Nanobody variants against a Burkholderia acyl-CoA thioesterase

The target, acyl-CoA thioesterase from Burkholderia: MSFETYHGVVYPAQTDAMGHMTVQYYVAAFDQAMWHLVARLGYNPKWRDERHEGWADVRYEIDFRSELRTGDLFSVVSKVVDAGRSSLKSLHRLVGPDGTVVAELAMTSVYFHLVDRKSIPIPDTIRERVLKASGSNAE

The starting nanobody, numbered sequentially along the chain: QVQLVESGGGLVQAGDSLRLSCAASGRTFSTYVAGWFRQAPGKERERVASISWSGDSTDYADSVKGRFTISRDNAKRTLYLQMNTLKPEDTAVYYCAAFGKYTGLYWGQGTQVTVSS

Predicted complex (target, then binder):
């Protein structure tokens, strides 16, 4: 199951002298998308303060395929690929104005206790939504 | 380590019933959620049904509601799918999946169900 996890536009301040969006803003869009994905999977951002629980990104693998220019609209589409005890593997596609995938991120994230500074099991409610999101008709 | 093995697939006529089983190996299967998925040729894998550890919470795809029943036997580490009033549209490879309490998401290898008209 894929989710639309971010929408944006390329502002001039995000471009180089040629008017092309720089790499840091591709990564910024993917970072936004990750938080929206885990929220759709049932992570509450308040748990950072209330439970000292959050997500740590441990690996990014990004393929850059084409450029985005000033004024281009783009979106990110994200899905769960796999899950372990504490880990979540996700795939994020940055989609340009013509529907072309302009970049793709394979991400590994770990559920983490911020005070104990160690990985902890993904919560039960999130596990349920990960299972349901593993098919095309999950919502 | 958990290993999931599906059984009970086969060729049946429209209107028939079939019962799929998914046997789990390993220390514990009875954790949070388990489910059945299916994939027809040329289609994406879709969720069919899911069930909580206790069996108290079940969820079904609209296409199978009232015809299919998911159940589990935690003592036998087995997940079931009772499929009644089968239709040609139910033809697919059926997969079981489970999320273990101290392990990750696991998938079976699949069992073929073919429903002829």
């Amino acid at each position: 199951m894929s989710f639309e996890t971010y929408h944006g536009v390329v502002y001039p301040a995000q471009t180089d002298a040629m008017g092309h969006m720089t790499v840091q803003y591709y990564v910024a869009a993917f970072d936004q998308a990750m938080w929206h994905l885990v929220a759709r999977l049932g992570y509450n951002p308040k748990w950072r303060d209330e439970r000292h629980e959050g997500w740590a990104d441990v690996r990014y693998e990004i393929d850059f395929r084409s450029e985005l220019r000033t004024g281009d609209l783009f979106s990110v589409v994200s899905k769960v690929v796999d899950a372990g005890r504490s880990s979540l593997k996700s795939l994020h596609r940055l989609v340009g104005p013509d529907g072309t995938v302009v970049a793709e991120l394979a991400m590994t994230s770990v559920y983490f206790h911020l005070v104990d500074r160690k990985s902890i099991p993904i919560p039960d409610t999130i596990r349920e939504r990960v299972l349901k999101a593993s098919g095309s008709n999950a919502e | 380590q958990v290993q999931l093995v599906e059984s009970g697939g086969g060729l049946v006529q429209a209107g028939d019933s079939l019962r799929l089983s998914c046997a789990a190996s390993g220390r514990t299967f009875s954790t949070y959620v388990a489910g059945w998925f299916r994939q027809a040729p040329g289609k994406e894998r879709e969720r069919v049904a899911s069930i909580s550890w206790s069996g108290d919470s079940t969820d079904y795809a609209d296409s199978v509601k009232g015809r299919f029943t998911i159940s589990r036997d935690n003592a036998k580490r087995t997940l079931y799918l009772q499929m009644n009033t089968l239709k040609p549209e139910d033809t697919a490879v059926y997969y079981c999946a489970a999320f273990g309490k101290y392990t990750g998401l696991y998938w079976g290898q699949g069992t073929q169900v073919t429903v002829s008209s």

All structures and outcomes described here were computed, and none was measured in an experiment.

1. The variant A97T/G100N altered the binder's CDR3, where Ala97 had grazed target Leu131 and the backbone of Gly100 had hydrogen-bonded to target Arg127. It was strongly disfavored by the calculation, and the starting design remained the reference. The binder could not be placed reliably. A branched threonine may have crowded position 97, or the loop may have needed glycine's flexibility at 100, but the two effects could not be separated.

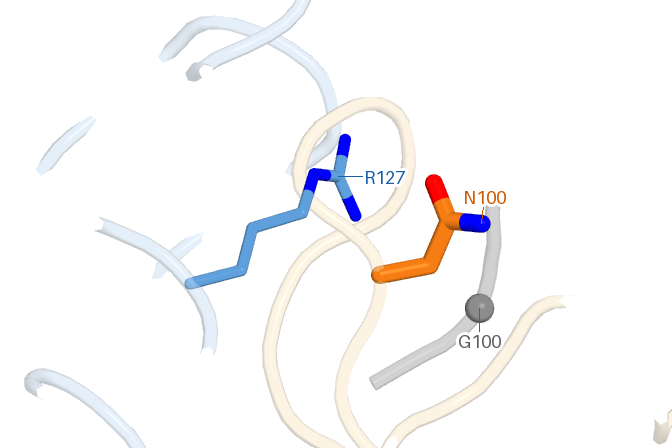
G100N near target Arg127, with the variant laid onto the reference pose, the old side chain in gray, the new one in orange and target residues in blue. The close-ups each come from a single predicted structure, whose polar contacts are dashed; the text goes by what most predictions agree on, which may be fewer bonds.

2. Y32D replaced a CDR1 tyrosine that had rested against target Asp124 and Arg127. The edit was predicted to be advantageous, and this variant became the reference. Asp32 itself made no lasting contact, but the CDR3 interactions changed. The backbone hydrogen bonds from binder Gly100 and Thr103 to Arg127 disappeared and one from Phe99 formed, while binder Lys101 and Leu105 settled against target Pro121 and Ala83, respectively. Removing the ring may have let the loop seat better.

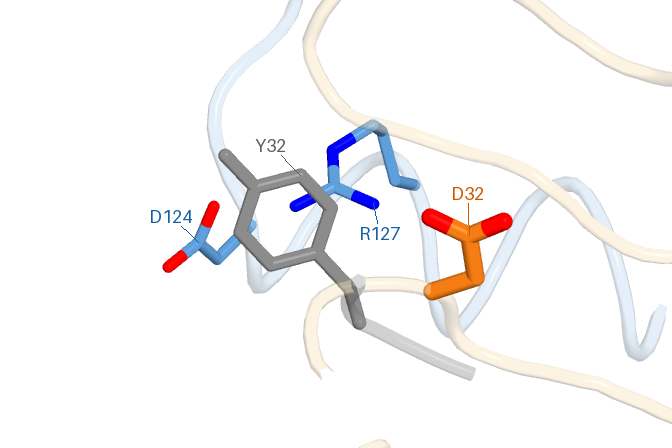
Y32D beside target Asp124 and Arg127.

3. S50D put a carboxylate in CDR2, where the serine had only brushed target Leu131. The edit was predicted to be harmless but brought no gain, so it was not kept. Asp50 came marginally into contact with target Lys132 without forming a salt bridge. Mere proximity to a positive charge was apparently worth little here.

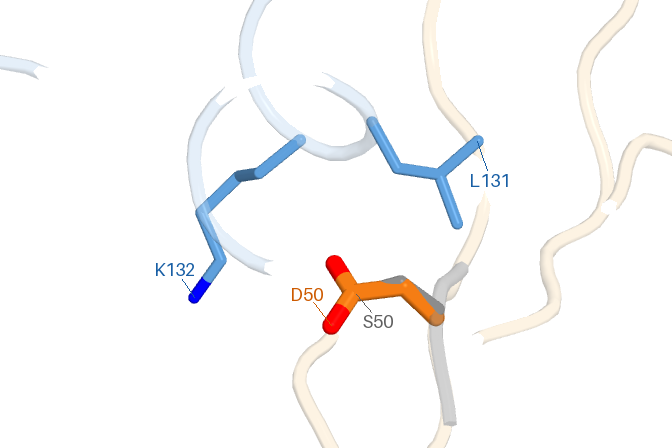
S50D with target Leu131 and Lys132.

4. F99D exchanged the CDR3 phenylalanine that had packed against target Ala83, Arg127 and Val130 and hydrogen-bonded to Arg127 through its backbone. This variant ranked far lower than the reference, and its position on the target was uncertain. Alanine, valine and the aliphatic stem of an arginine offer a largely nonpolar surface. A short carboxylate would cover it poorly and be costly to strip of water, even with the arginine's charge nearby.

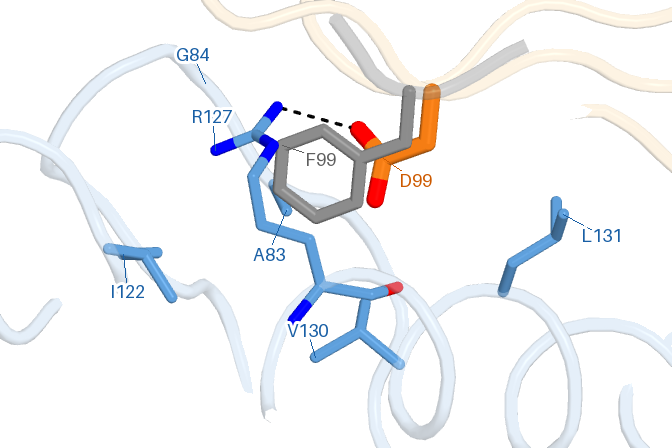
F99D among target Ala83, Arg127, Val130 and Leu131.

5. L105V shortened a CDR3 leucine that had engaged target Ala83 through both packing and a backbone-to-backbone hydrogen bond. The variant was predicted to bind much more weakly. Val105 preserved those interactions, yet the binder's framework Arg45 lost its hydrogen bond to the backbone of target Ser134. A shorter side chain branching close to the main chain may have shifted the binder's seating, although the local contacts did not account for so large a penalty.

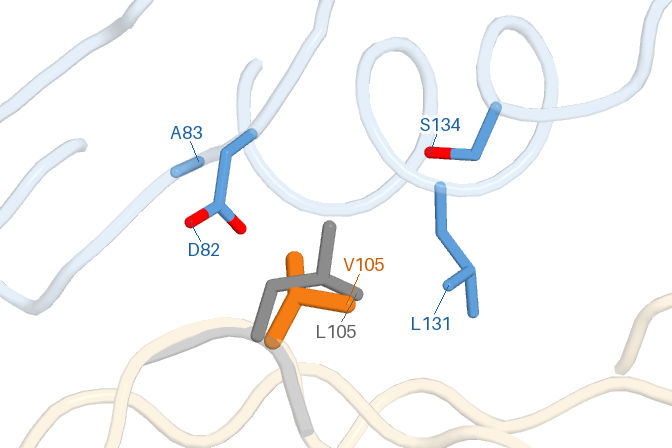
L105V with target Asp82, Ala83, Leu131 and Ser134.

6. A97I enlarged the CDR3 alanine at the edge of target Leu131. The calculation disfavored it heavily. Ile97 did pack against Leu131, but the hydrogen bond from binder Arg45 to the Ser134 backbone was lost. The extra bulk probably propped the binder away from the target helix, so that a new hydrophobic contact came at the expense of the wider fit.

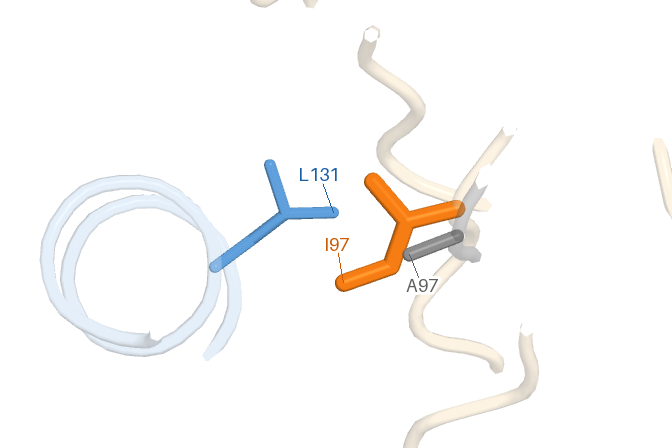
A97I next to target Leu131.

7. F99N placed a neutral amide where the binder's ring had lain against target Ala83, Arg127 and Val130. It was predicted to be severely damaging, and no dependable binding arrangement emerged. Since asparagine fared as poorly as aspartate, negative charge alone was an unlikely explanation. Both removed a broad hydrophobic face.

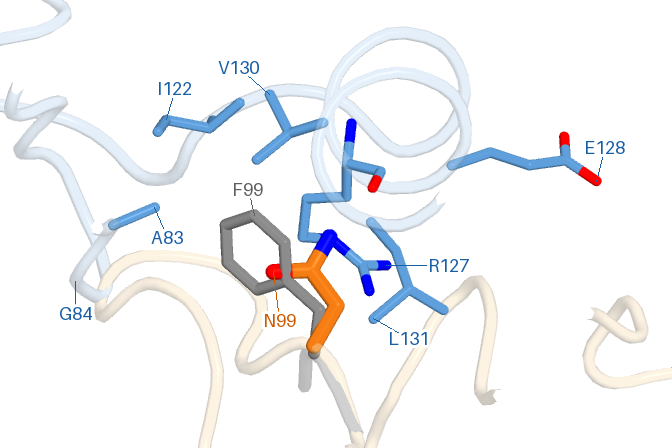
F99N laid onto the reference pose, near target Ala83, Arg127, Val130 and Leu131.

8. F99R substituted a long, positively charged side chain for the same phenylalanine, the partner of target Ala83, Arg127 and Val130. The variant ranked far lower and could not be docked with any certainty. Repulsion from target Arg127 may have contributed. The simplest reading of all three substitutions, however, was that polar groups, whatever their length or charge, could not stand in for the ring's packing.

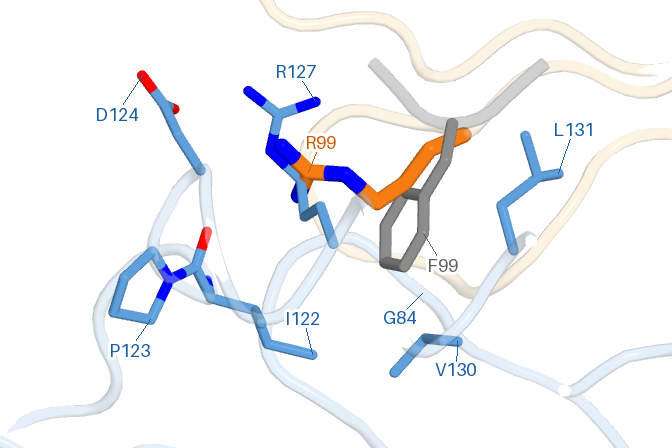
F99R laid onto the reference pose, near target Ile122, Asp124, Arg127 and Val130.

9. L105F introduced an aromatic ring in place of the binder leucine that had packed and hydrogen-bonded with target Ala83. The edit was predicted to be very harmful. Phe105 reached Ala83, Leu131 and Ser134 on the target, but its backbone bond to Ala83 was gone. Binder Trp107 also lost its contact with Ser134, and Arg45 its hydrogen bond to that residue's backbone. The ring seemed to intrude on space that the framework needed.

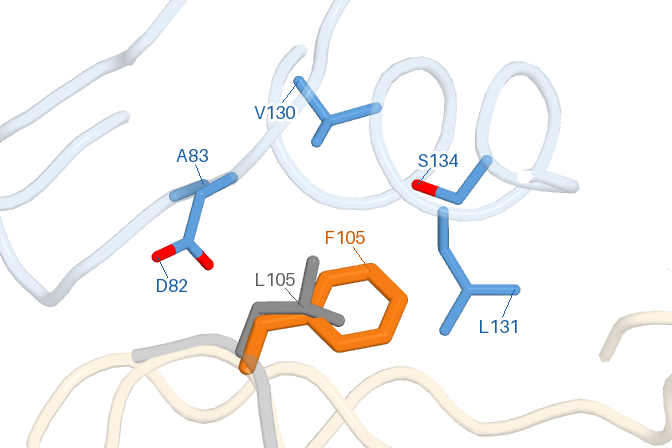
L105F among target Asp82, Ala83, Val130, Leu131 and Ser134.

10. T31D changed a CDR1 threonine that had made only glancing contact with target Arg127. The calculation favored this variant, which became the reference and carried Asp31 forward alongside Asp32. The aspartate was just as peripheral as the threonine, so direct contacts did not explain the gain. A longer-range attraction to Arg127 was one possibility.

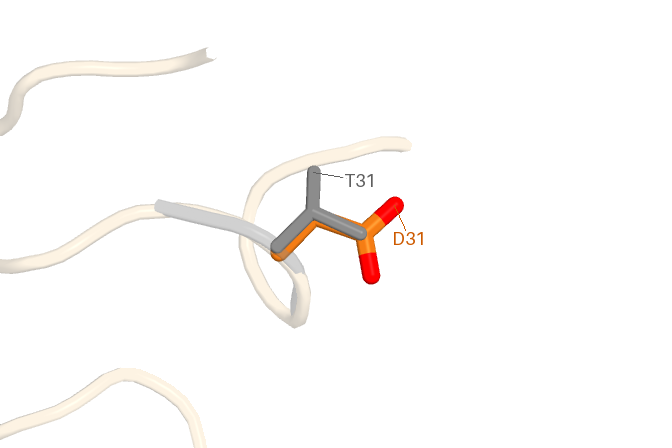
T31D, with no target residue close enough to be drawn.

11. G104L added a side chain to a CDR3 glycine that had skimmed target Ala83, Gly84 and Arg85. The result ranked far below the reference, with no trustworthy placement of the binder. Position 104 lay next to the backbone bond between binder Leu105 and Ala83. Leucine may have obstructed that close approach, or excluded a backbone conformation accessible to glycine.

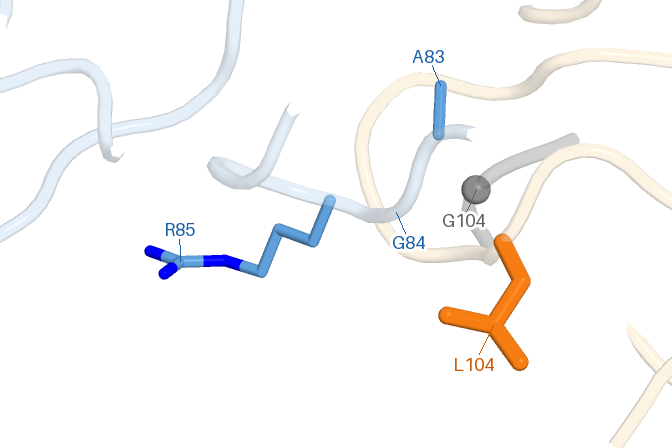
G104L beside target Ala83, Gly84 and Arg85.

12. D59E/L105I lengthened a CDR2 aspartate that had lightly contacted target Lys132 and swapped the CDR3 leucine at target Ala83 for its isomer. Together the edits were predicted to be harmful, though less so than the earlier changes at 105, and neither was kept. Glu59 packed against Lys132 and formed a salt bridge with it, while Ile105 retained both the packing and the backbone bond to Ala83. The contacts therefore gave no clear cause. The valine result made branching near the backbone a suspect, but neither edit was tested alone.

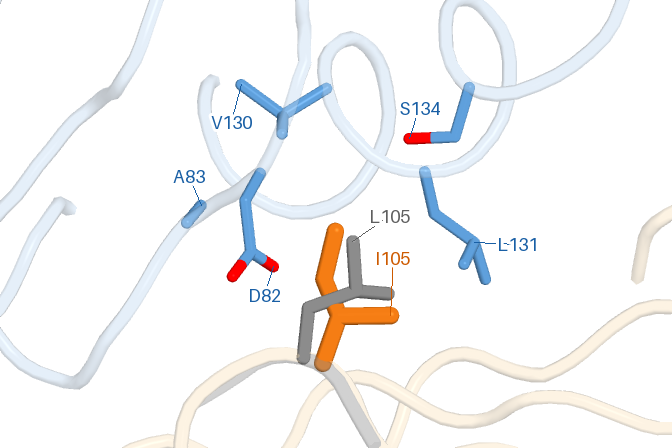
L105I with target Asp82, Ala83, Val130, Leu131 and Ser134.

13. D31E/Y102E extended the CDR1 aspartate at the fringe of target Arg127 and replaced a CDR3 tyrosine that had leaned on target Pro121. This variant ranked higher and became the reference, with both edits retained. Glu31 remained only loosely associated with Arg127, whereas Glu102 gave up the proline contact for a salt bridge to target Arg85. That charge pair was the more obvious source of the gain, although the paired edits left the credit unresolved.

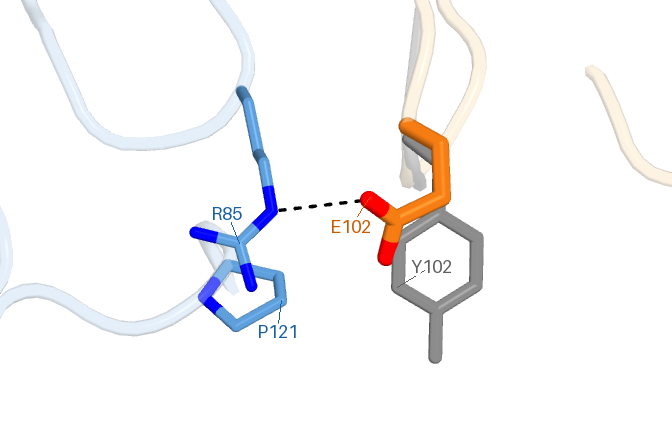
Y102E with target Arg85 and Pro121.

14. S50V made a hydrophobic substitution for the CDR2 serine, which in the reference had just reached target Leu131 and Lys132. It was predicted to be tolerated, with essentially no change in rank, and was not carried forward. Val50 packed against both residues, and the binder's framework Glu44 picked up a contact with target Ser136. With serine, aspartate and valine all faring alike, position 50 appeared permissive, and additional contact did not amount to an improvement.

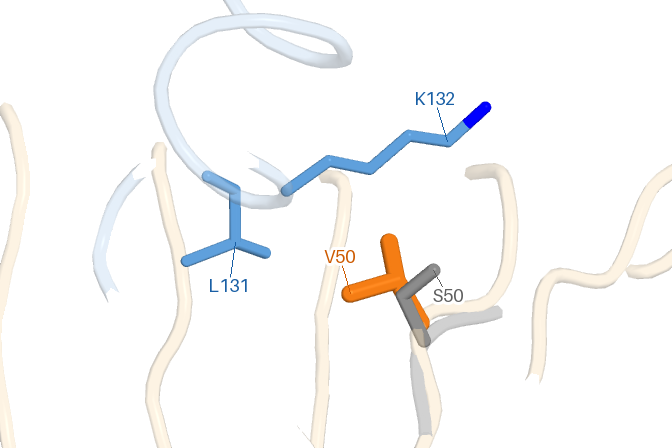
S50V beside target Leu131 and Lys132.

15. G35F installed a ring at the end of CDR1, where the glycine had been in slight contact with target Leu131. The edit was predicted to be highly damaging, and the modelled complex became unreliable. Leu131 was already accommodated by binder Val33 and Phe37. The absence of a side chain at 35 probably left room for it, and a phenylalanine would have competed for that space.

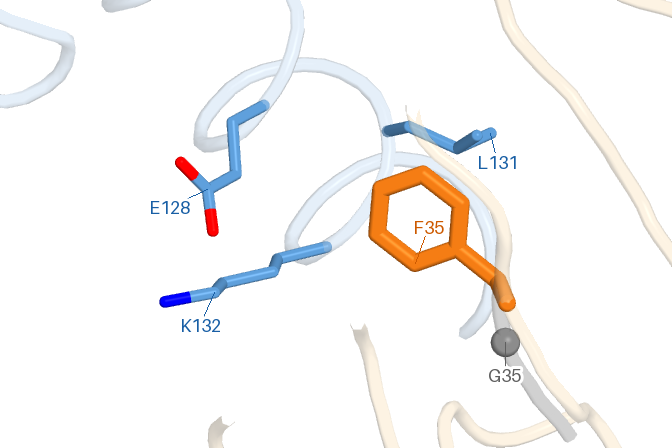
G35F near target Glu128, Leu131 and Lys132.

16. L105Y brought a phenol to the CDR3 position where leucine had held target Ala83 by packing and a backbone bond. Binding was predicted to be much weaker. Tyr105 contacted target Ala83, Leu131 and Ser134 and hydrogen-bonded to the serine. As with phenylalanine, however, the backbone bond to Ala83 vanished, along with binder Trp107's packing against Ser134 and Arg45's bond to its backbone. The new hydrogen bond evidently could not make up for an oversized ring.

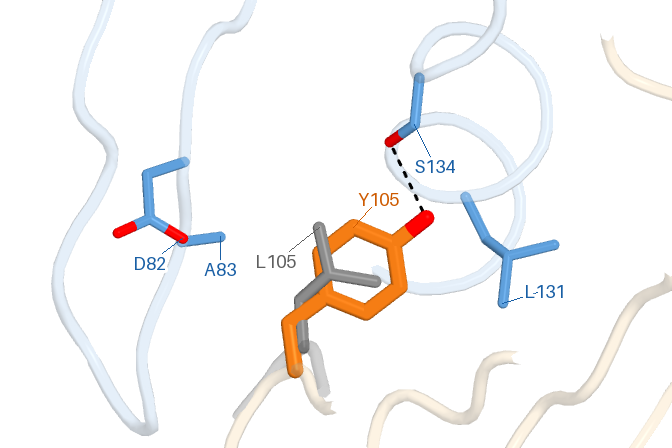
L105Y with target Asp82, Ala83, Leu131 and Ser134.

17. A97K put a long, basic side chain in place of the CDR3 alanine bordering target Leu131. The variant was strongly disfavored. Lys97 packed against Leu131 and hydrogen-bonded to target Ser134, including its backbone, while binder Leu105 gained contacts with target Asp82 and Leu131. In exchange, binder Phe37 lost touch with Ser134, and Arg45 lost its bond to the Ser134 backbone and its main-chain pairing with target Ser136. As with isoleucine, a larger residue at 97 seemed to displace more valuable framework interactions.

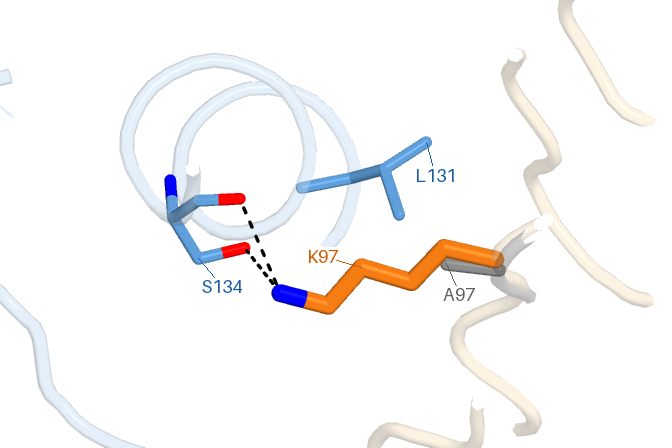
A97K with target Leu131 and Ser134.

18. L105G removed the CDR3 side chain that had packed against target Ala83 next to their shared backbone bond. This variant ranked far lower, and no well-defined complex was obtained. Glycine can make the same backbone bond in principle, but it offers no side-chain packing and would loosen the loop. Taken with the other substitutions, this suggested that the site depended on leucine's particular size and shape.

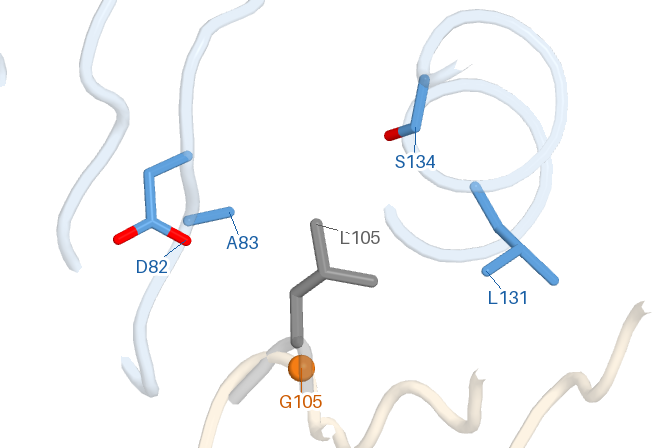
L105G laid onto the reference pose, near target Asp82, Ala83, Leu131 and Ser134.

The best design overall was variant 13, which differed from the start by T31E/Y32D/Y102E. It ranked far higher than the starting nanobody, and its interface was predicted with confidence.

Its sequence: QVQLVESGGGLVQAGDSLRLSCAASGRTFSEDVAGWFRQAPGKERERVASISWSGDSTDYADSVKGRFTISRDNAKRTLYLQMNTLKPEDTAVYYCAAFGKETGLYWGQGTQVTVSS

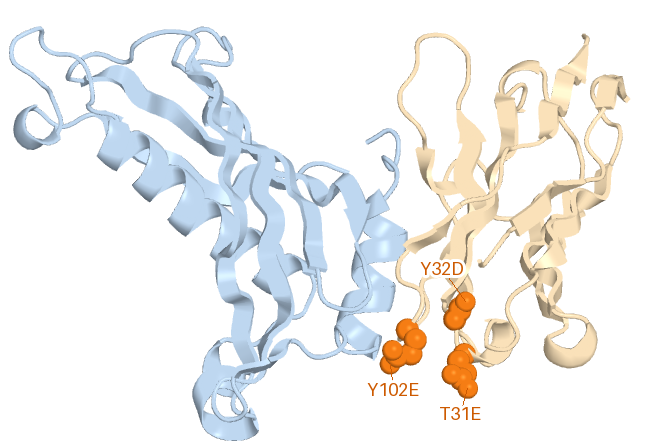
The whole final complex, with the target in pale blue, the binder in pale orange and the side chains that differ from the start as orange spheres.

For this target, the predictions favored a closely fitted hydrophobic center around the helix carrying Arg127 to Ser134. Binder Phe99 covered target Ala83, Arg127 and Val130, and none of the polar replacements could substitute for it. Leucine was preferred at binder position 105, where it combined packing with a backbone bond to Ala83 and outperformed both smaller and aromatic residues. Binder Val33 and Phe37 lay against target Leu131, and Trp107 against Ser134. Binder Arg45 and Arg47 secured the end of the helix and the following loop through hydrogen bonds to target Ser134, Ser136 and Asn137. These five binder residues were never varied, but loss of the Arg45 bond to Ser134 repeatedly accompanied large penalties.

The calculation also favored leaving space, with glycine at binder positions 35 and 104 and alanine at 97. Position 50 accepted polar or hydrophobic side chains of modest size without benefit. The gains came with acidic residues at the rim: Glu31 and Asp32 in CDR1, which made little or no direct contact, and Glu102, paired with target Arg85. The changes to avoid, on these predictions, were polar residues at 99, added bulk at the small positions, and new contacts bought at the cost of the backbone bonds to target Ala83 and Ser134.